# Mutating a nanobody against a tail assembly chaperone protein

The target, a tail assembly chaperone protein: MSNLSAFLHPVTAHEEKEIVISDRFRDEAGNPVPFKIRALTQEENDALIKQSTRRVKVNGQPTEQLDSVDFSRRLVVAATVEPDFKNSELCQAYGVLDPLQVPGKMLFSGEYSKLLQAINDLSGFGGAEDEVKN

The starting nanobody (both chains are numbered sequentially, not by an antibody scheme): QVQLQESGGGLEQPGGSLRLSCATSGVTSDPLQIGWYRQAPGKQRELVATFLPGDWKVYADFVEGRFTISRDNAKNTVYLQMNGLRPEDTAVYYCHAELGYFTGDDTENYWGQGTQVTVSS

Predicted starting complex, target first:
Amino acid sequence: MSNLSAFLHPVTAHEEKEIVISDRFRDEAGNPVPFKIRALTQEENDALIKQSTRRVKVNGQPTEQLDSVDFSRRLVVAATVEPDFKNSELCQAYGVLDPLQVPGKMLFSGEYSKLLQAINDLSGFGGAEDEVKN
Amino acid sequence: QVQLQESGGGLEQPGGSLRLSCATSGVTSDPLQIGWYRQAPGKQRELVATFLPGDWKVYADFVEGRFTISRDNAKNTVYLQMNGLRPEDTAVYYCHAELGYFTGDDTENYWGQGTQVTVSS
Repeated sequence: MSNLSAFLHPVTAHEEKEIVISDRFRDEAGNPVPFKIRALTQEENDALIKQSTRRVKVNGQPTEQLDSVDFSRRLVVAATVEPDFKNSELCQAYGVLDPLQVPGKMLFSGEYSKLLQAINDLSGFGGAEDEVKN
Repeated sequence: QVQLQESGGGLEQPGGSLRLSCATSGVTSDPLQIGWYRQAPGKQRELVATFLPGDWKVYADFVEGRFTISRDNAKNTVYLQMNGLRPEDTAVYYCHAELGYFTGDDTENYWGQGTQVTVSS
């Protein structure tokens, strides 16, 4: 009985995180405004992979190839709670119609990489413990 | 200058295990992708597992926790540990690398020659 309850009511505090990606985004008091990110479920991650998979030909061989750039963009938009990259005023401010283009217009390369790494860390993907030593 | 060489394929029974290796050369330390695709006879080549930058792992849904991708950067080698093998895993497994930048349109894709995995009685 008690062990089942743990799976019915997981601690949700680990599903979101605030992180200051850049000092360039400040509130009225001049304090940096953090980004708020969330972890993705496996189901969400699978959906992004499918959305980012392209049918191409490699040397005449039909291939379902992951478009890693498109996947990265979809992941950043899906996993970022604040700012909401789908917000139409935000898209308009950065001169794009497609929310997937907003992070690349908004963030410097290092800031983009920092955000992507933070999302990866929150979702439990990666780390040196996965390397195989011989 | 980029070279990818697979090894470790073979014949196994259902429920068995194999470990595939891909020796790499000319691949940067943080490629857009470095991993494994497979192609069964009469089917499309499809993603199995790959690393994205920052050691971020992506698995196809059919893997269902049975396979684990890993890498040893000191040996420039990427591995695929395959457990719980099924007959539908029978395919040629290809090492794949994609080089470039997330902000660039010109990515380059490289493929190995493949290693055969056969799962049957």

Every structure and outcome here is a computer prediction, not a lab measurement.

## Trial 1: L52E/V58I/Y59F

L52E/V58I/Y59F is worth a look because it sharply impaired predicted binding. In the binder's CDR2, L52 had rested on target F71, V58 had touched target I49 and F71, and Y59 had grazed I49. The variant could not be placed reliably. A charge beside F71 may have been costly, but three simultaneous mutations left the cause open. The starting design remained the baseline.

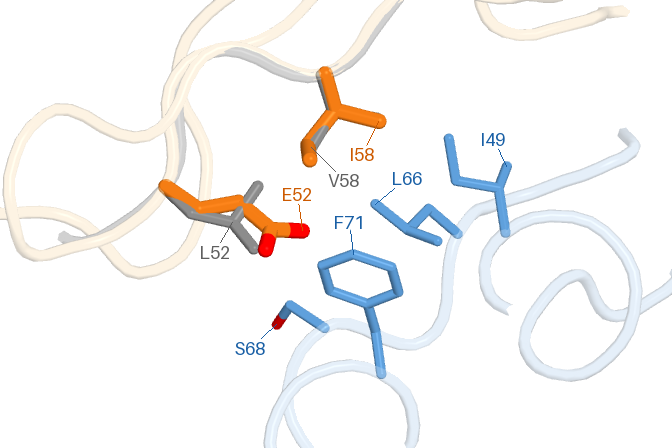
L52E and V58I laid onto the baseline pose near target I49 and F71, with old side chains gray, new ones orange and target residues blue. Each close-up shows one of several predicted models, with close polar atoms joined by dashes; the text follows the consensus of the predictions, so the two can differ.

## Trial 2: P53I

The P53I variant was predicted to keep roughly the baseline's affinity. This CDR2 proline had no stable contact, whereas isoleucine reached target F71, and binder W56 picked up target S123. However, binder V58 lost F71, and binder Q33 stopped packing against target L66 and S68. The gains and losses may have cancelled, and proline stayed.

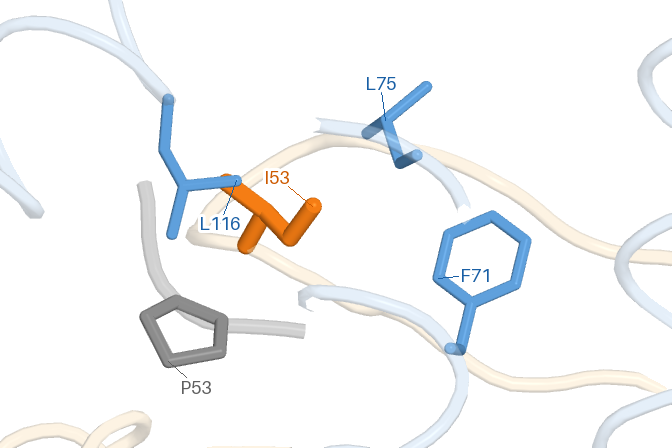
P53I with target F71, L75 and L116.

## Trial 3: V58I

For V58I alone, predicted binding moved upward. Isoleucine kept valine's partners, I49 and F71 on the target's helices, so no new partner explained the gain. Its extra carbon plausibly filled this hydrophobic patch more snugly. V58I joined the baseline, and its success pointed to the other two mutations as the trouble in trial 1.

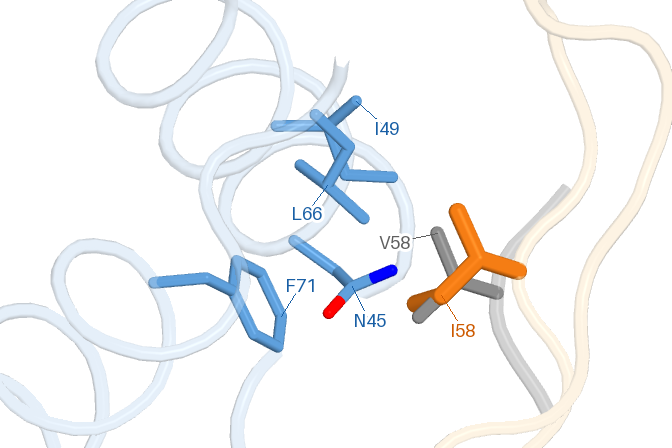
V58I with target I49, L66 and F71.

## Trial 4: W56G

Predicted binding after W56G was greatly reduced. The CDR2 tryptophan had lain across target L75, N120 and F125, and without it no dependable pose emerged. Glycine probably left that largely hydrophobic surface uncovered, and may also have loosened the loop. The mutation was dropped.

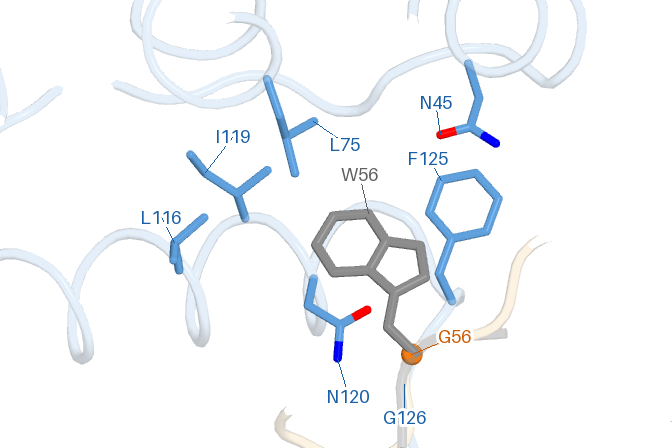
W56G laid onto the baseline pose near target L75, N120 and F125.

## Trial 5: L32G/E98T/D105E

With L32G/E98T/D105E in place, the binder underperformed the baseline in the prediction. CDR3 residue E98 had hydrogen-bonded to target S68, while threonine only brushed target Q65. In CDR1, L32 had skimmed target S68 and V69, and glycine skimmed just S68. Binder position 105 made no lasting contact either way. The lost hydrogen bond was a plausible cause, but the pose also shifted and no mutation was isolated. None was kept.

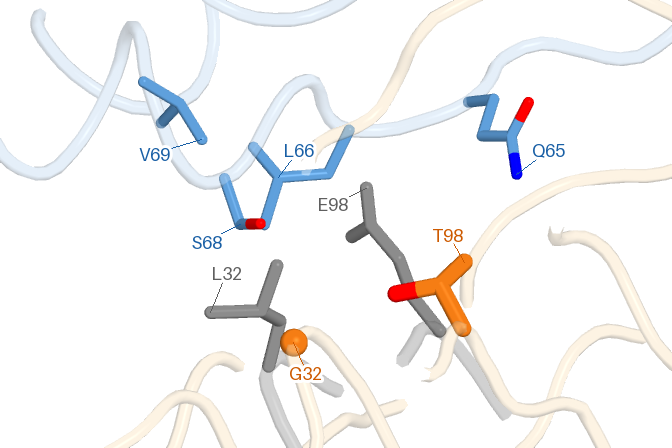
E98T and L32G with target Q65, S68 and V69.

## Trial 6: L52I

L52I was predicted to be strongly unfavorable for binding. Leucine had sat against target F71, yet its isomer yielded no trustworthy pose. Isoleucine is just as greasy but branches closer to the backbone, which suggested that shape mattered here as well as hydrophobicity. Leucine stayed.

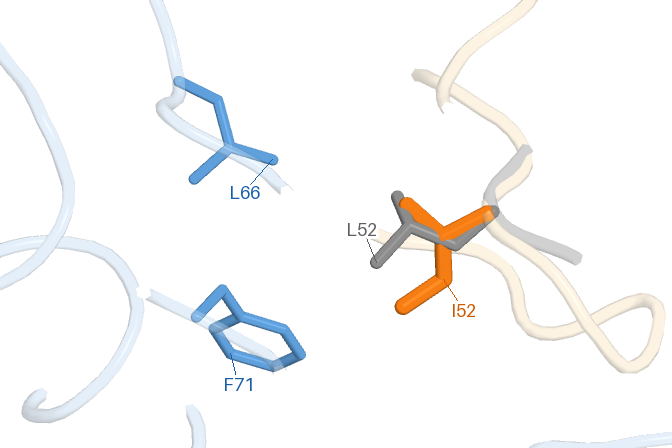
L52I laid onto the baseline pose near target L66 and F71.

## Trial 7: G54S/W56T/I58G

G54S/W56T/I58G deserves a look because it severely weakened modelled binding. Binder G54 had lightly touched target Q117, N120 and G126. W56 had covered target L75, N120 and F125, and I58 had met target I49 and F71. No credible pose remained. Shrinking two hydrophobic CDR2 side chains probably hurt, though serine could also have contributed. The baseline stood.

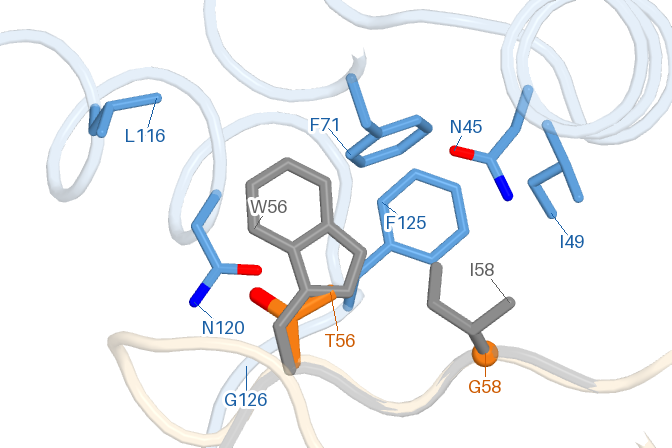
W56T and I58G laid onto the baseline pose near target I49, F71, N120 and F125.

## Trial 8: L32I/T50N/I58V

The L32I/T50N/I58V variant was expected to lose a great deal of affinity. Binder L32 had grazed target S68 and V69, T50 had grazed target L66, and I58 had leaned on target I49 and F71. The variant found no reliable placement and was discarded. Valine at binder position 58 had supported a pose in the starting design, so suspicion fell on the other two mutations, despite those positions' light contacts.

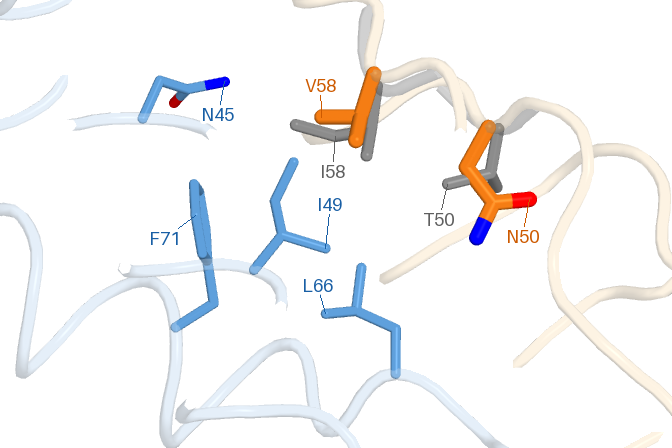
I58V and T50N laid onto the baseline pose near target I49, L66 and F71.

## Trial 9: N109I

For N109I, predicted binding went downward. The CDR3 asparagine had hydrogen-bonded to Q65 on a target strand. Isoleucine, with no polar side-chain atoms, merely brushed it. Elsewhere, binder G54 gained a backbone hydrogen bond to target N120, W56 reached target I119, and K57 formed a salt bridge with target E131. These apparently did not make up for the loss, and asparagine stayed.

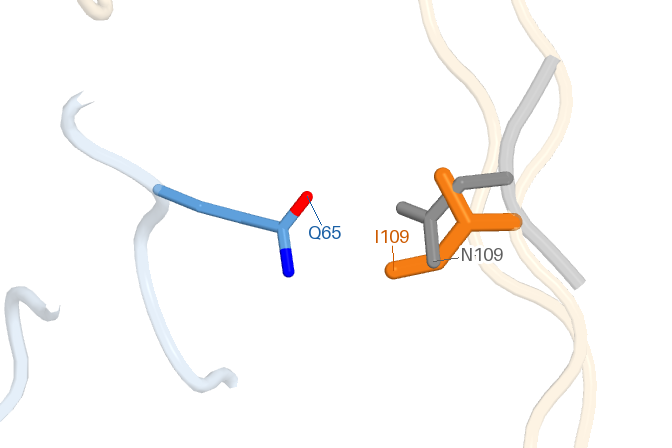
N109I with target Q65.

## Trial 10: G54S

Modelled binding after G54S alone was far weaker. The CDR2 glycine had made only glancing contact with target Q117, N120 and G126, yet serine left no dependable pose. Those contacts did not explain so large a loss. The baseline was unchanged.

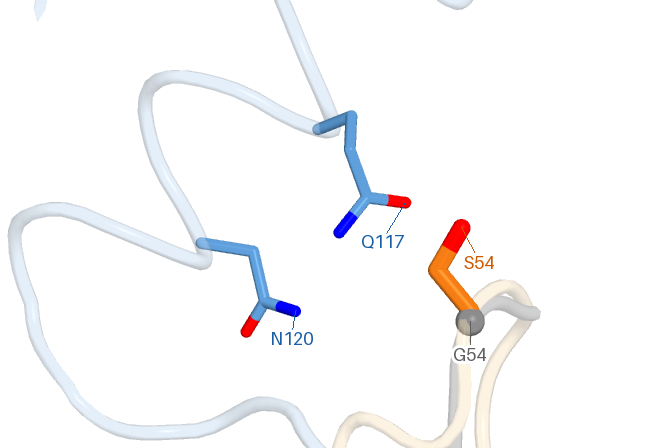
G54S laid onto the baseline pose near target Q117 and N120.

## Trial 11: L52V

With L52V in place, the binder fell far behind the baseline in the prediction. Leucine's contact with target F71 again gave way to an uncertain pose. Valine is shorter and, like isoleucine, branches next to the backbone, which strengthened the inference that this site suited leucine's shape. Leucine was retained.

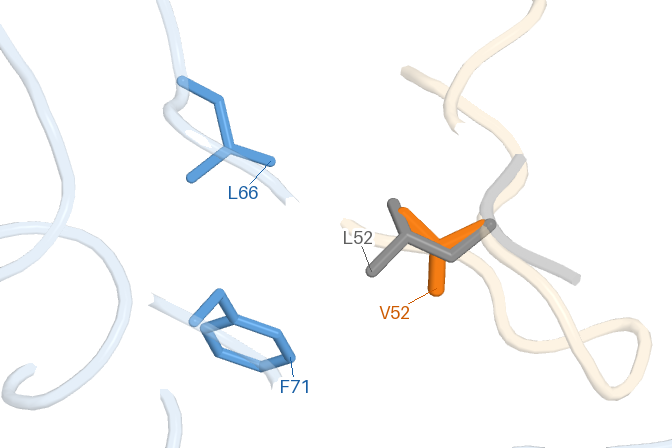
L52V laid onto the baseline pose near target L66 and F71.

## Trial 12: F102N

F102N was about neutral for predicted binding. The CDR3 phenylalanine had touched target V69, S72 and L116. Asparagine settled against target Y112 instead, while binder W56 gained target I119. The aromatic ring therefore seemed replaceable, but with no clear gain the mutation was not adopted.

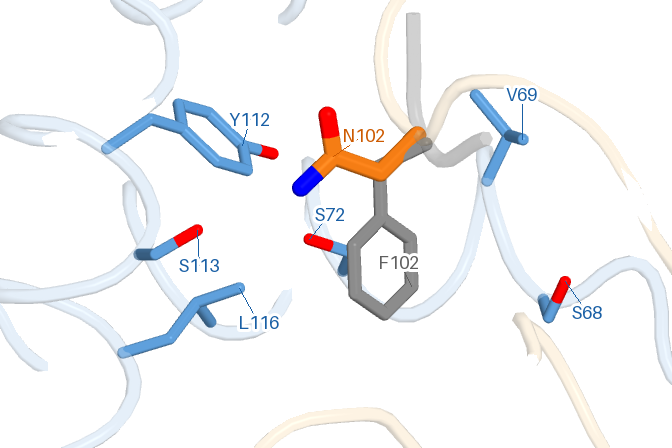
F102N with target V69, S72, Y112 and L116.

## Trial 13: W56I/T103W/T107R

W56I/T103W/T107R merits a look because it improved predicted binding. Binder position 56 traded target L75 and F125 for L116 and kept N120, suggesting that a smaller hydrophobic residue could serve there.

Neither CDR3 threonine had held a stable contact. Now W103 lay against target G104 and Y112, while R107 formed a salt bridge with target D67 and touched V69. Binder L52 also gained target S68, and F102 exchanged target L116 for Y112. Longer side chains plausibly widened the interface, though no single mutation could be credited. All three entered the baseline.

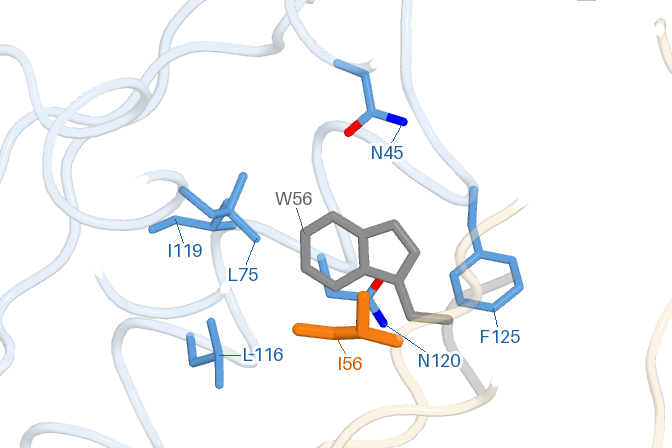
W56I with target L75, L116, N120 and F125.

## Trial 14: Q33R/P53S/G54S

The Q33R/P53S/G54S variant was predicted to lose affinity by a wide margin. Q33, in CDR1, had hydrogen-bonded to the backbone of target L66 and nestled against L66 and S68. Binder P53 had no lasting contact, and G54 had skimmed target Q117 and N120. No convincing pose survived. Arginine may have disrupted the hydrogen bond, but G54S had been damaging alone on the earlier baseline, so the blame was unclear. Nothing was carried forward.

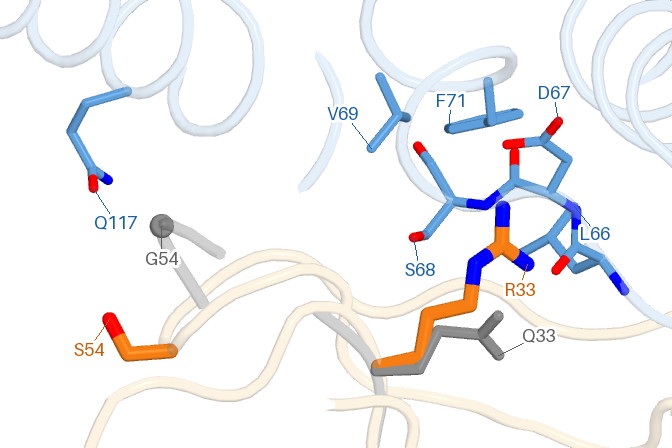
Q33R and G54S laid onto the baseline pose near target L66, S68 and Q117.

## Trial 15: G54T

For G54T, the predicted direction of binding was upward. Where glycine had only grazed target Q117 and N120, threonine packed against S113, L116 and Q117 along a target helix. Binder L52 and I58 both gained target L66 as well.

Threonine's methyl group may have supplied packing that serine could not. However, serine had been tested alone only while binder W56 was still present, so the surrounding loop may also have mattered. G54T joined the baseline.

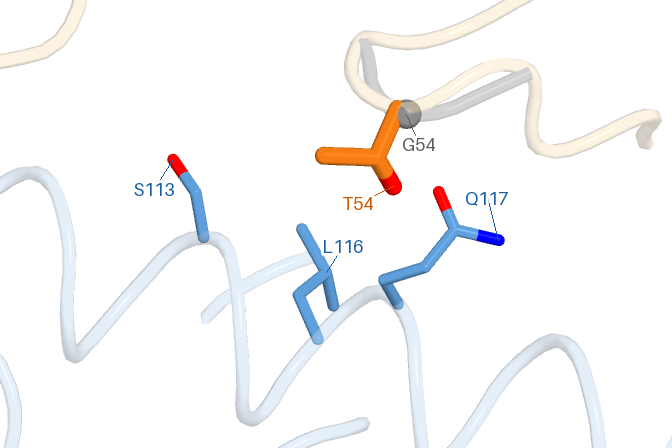
G54T with target S113, L116 and Q117.

## Trial 16: D55N

Predicted binding after D55N was essentially unchanged. The CDR2 aspartate had just brushed target N120. With asparagine there, a backbone hydrogen bond to N120 appeared, and binder I56 reached target F125. Neither these contacts nor removing the negative charge brought a clear benefit, so aspartate stayed.

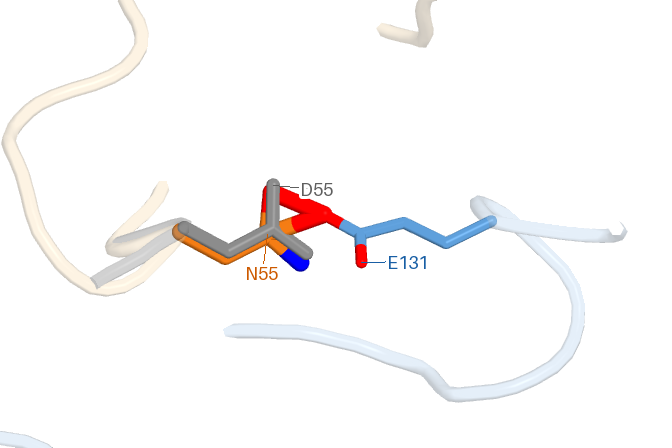
D55N with target E131.

## Trial 17: E98D

With E98D in place, the binder trailed the baseline in the prediction. Glutamate had hydrogen-bonded to target S68, but aspartate, one carbon shorter, held no stable contact. Binder L52 also lost target L66, T54 lost target L116, and F102 lost target V69. The charge was the same, so reach was the likely issue, consistent with the short threonine in trial 5. Glutamate stayed.

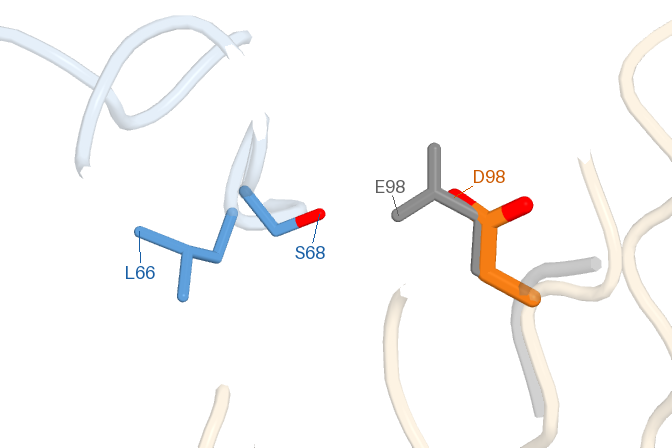
E98D with target L66 and S68.

## Trial 18: P53I

P53I was again roughly neutral for predicted binding. Proline still had no lasting contact, and this time isoleucine reached target L116. Meanwhile binder L52 lost target L66, and binder E98 sat near the similarly charged target D67. As in trial 2, the new contact seemed to be offset elsewhere, and it was not kept.

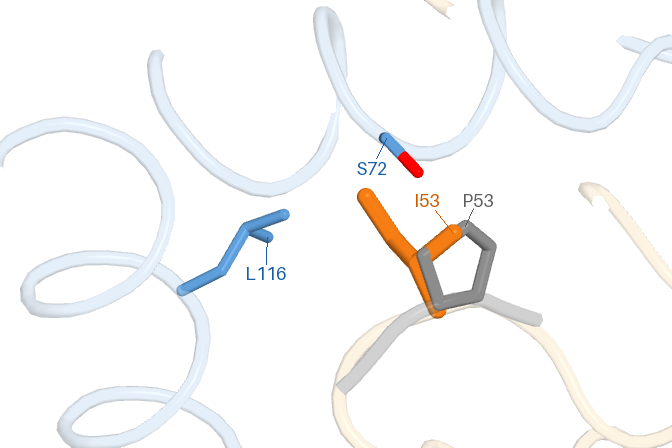
P53I with target S72 and L116.

## The overall best design

The best design came from trial 15 and carried G54T/W56I/V58I/T103W/T107R. Its predicted binding was far better than the starting design's, and its interface was modelled with confidence.

Its sequence: QVQLQESGGGLEQPGGSLRLSCATSGVTSDPLQIGWYRQAPGKQRELVATFLPTDIKIYADFVEGRFTISRDNAKNTVYLQMNGLRPEDTAVYYCHAELGYFWGDDRENYWGQGTQVTVSS

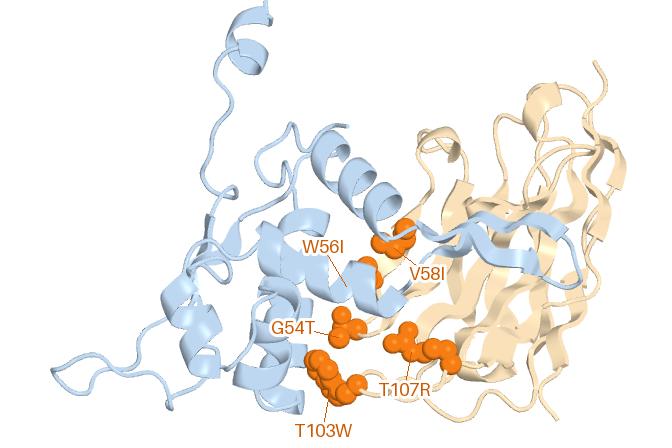
The final complex, with the target pale blue, the binder pale orange and side chains that differ from the start as orange spheres.

## What this target wants from a binder

The predictions favored a closely fitted, largely hydrophobic CDR2 against the target's helices. That meant leucine at binder position 52 and isoleucine at 58, both against target L66 and F71, with I58 also meeting target I49. Threonine at 54 suited target S113, L116 and Q117. Position 56, beside target N120, appeared to need hydrophobic bulk, from tryptophan or, in the final combination, isoleucine.

In CDR3, they favored polar side chains able to reach their partners: E98 for target S68, and N109 for target Q65. Binder W103 against target G104 and Y112, and R107 against target V69, were favored as a group with I56, although R107's salt bridge did not persist in the final model. Binder positions 53, 55 and 102 tolerated the single mutations tried.

The target's strand region was held mostly by the framework. Binder R45 paired backbones with target P62 and E64, Q39 hydrogen-bonded to target Q61, and Y37 joined CDR1's Q33 in bonding to the backbone of target L66. Binder Q44, L47 and W111 added packing. These contacts were present at both start and finish, but none was tested alone.

The predictions argued against isoleucine or valine at binder position 52, serine at 54, glycine at 56, a shorter side chain at 98, and giving up the hydrogen bond at 109.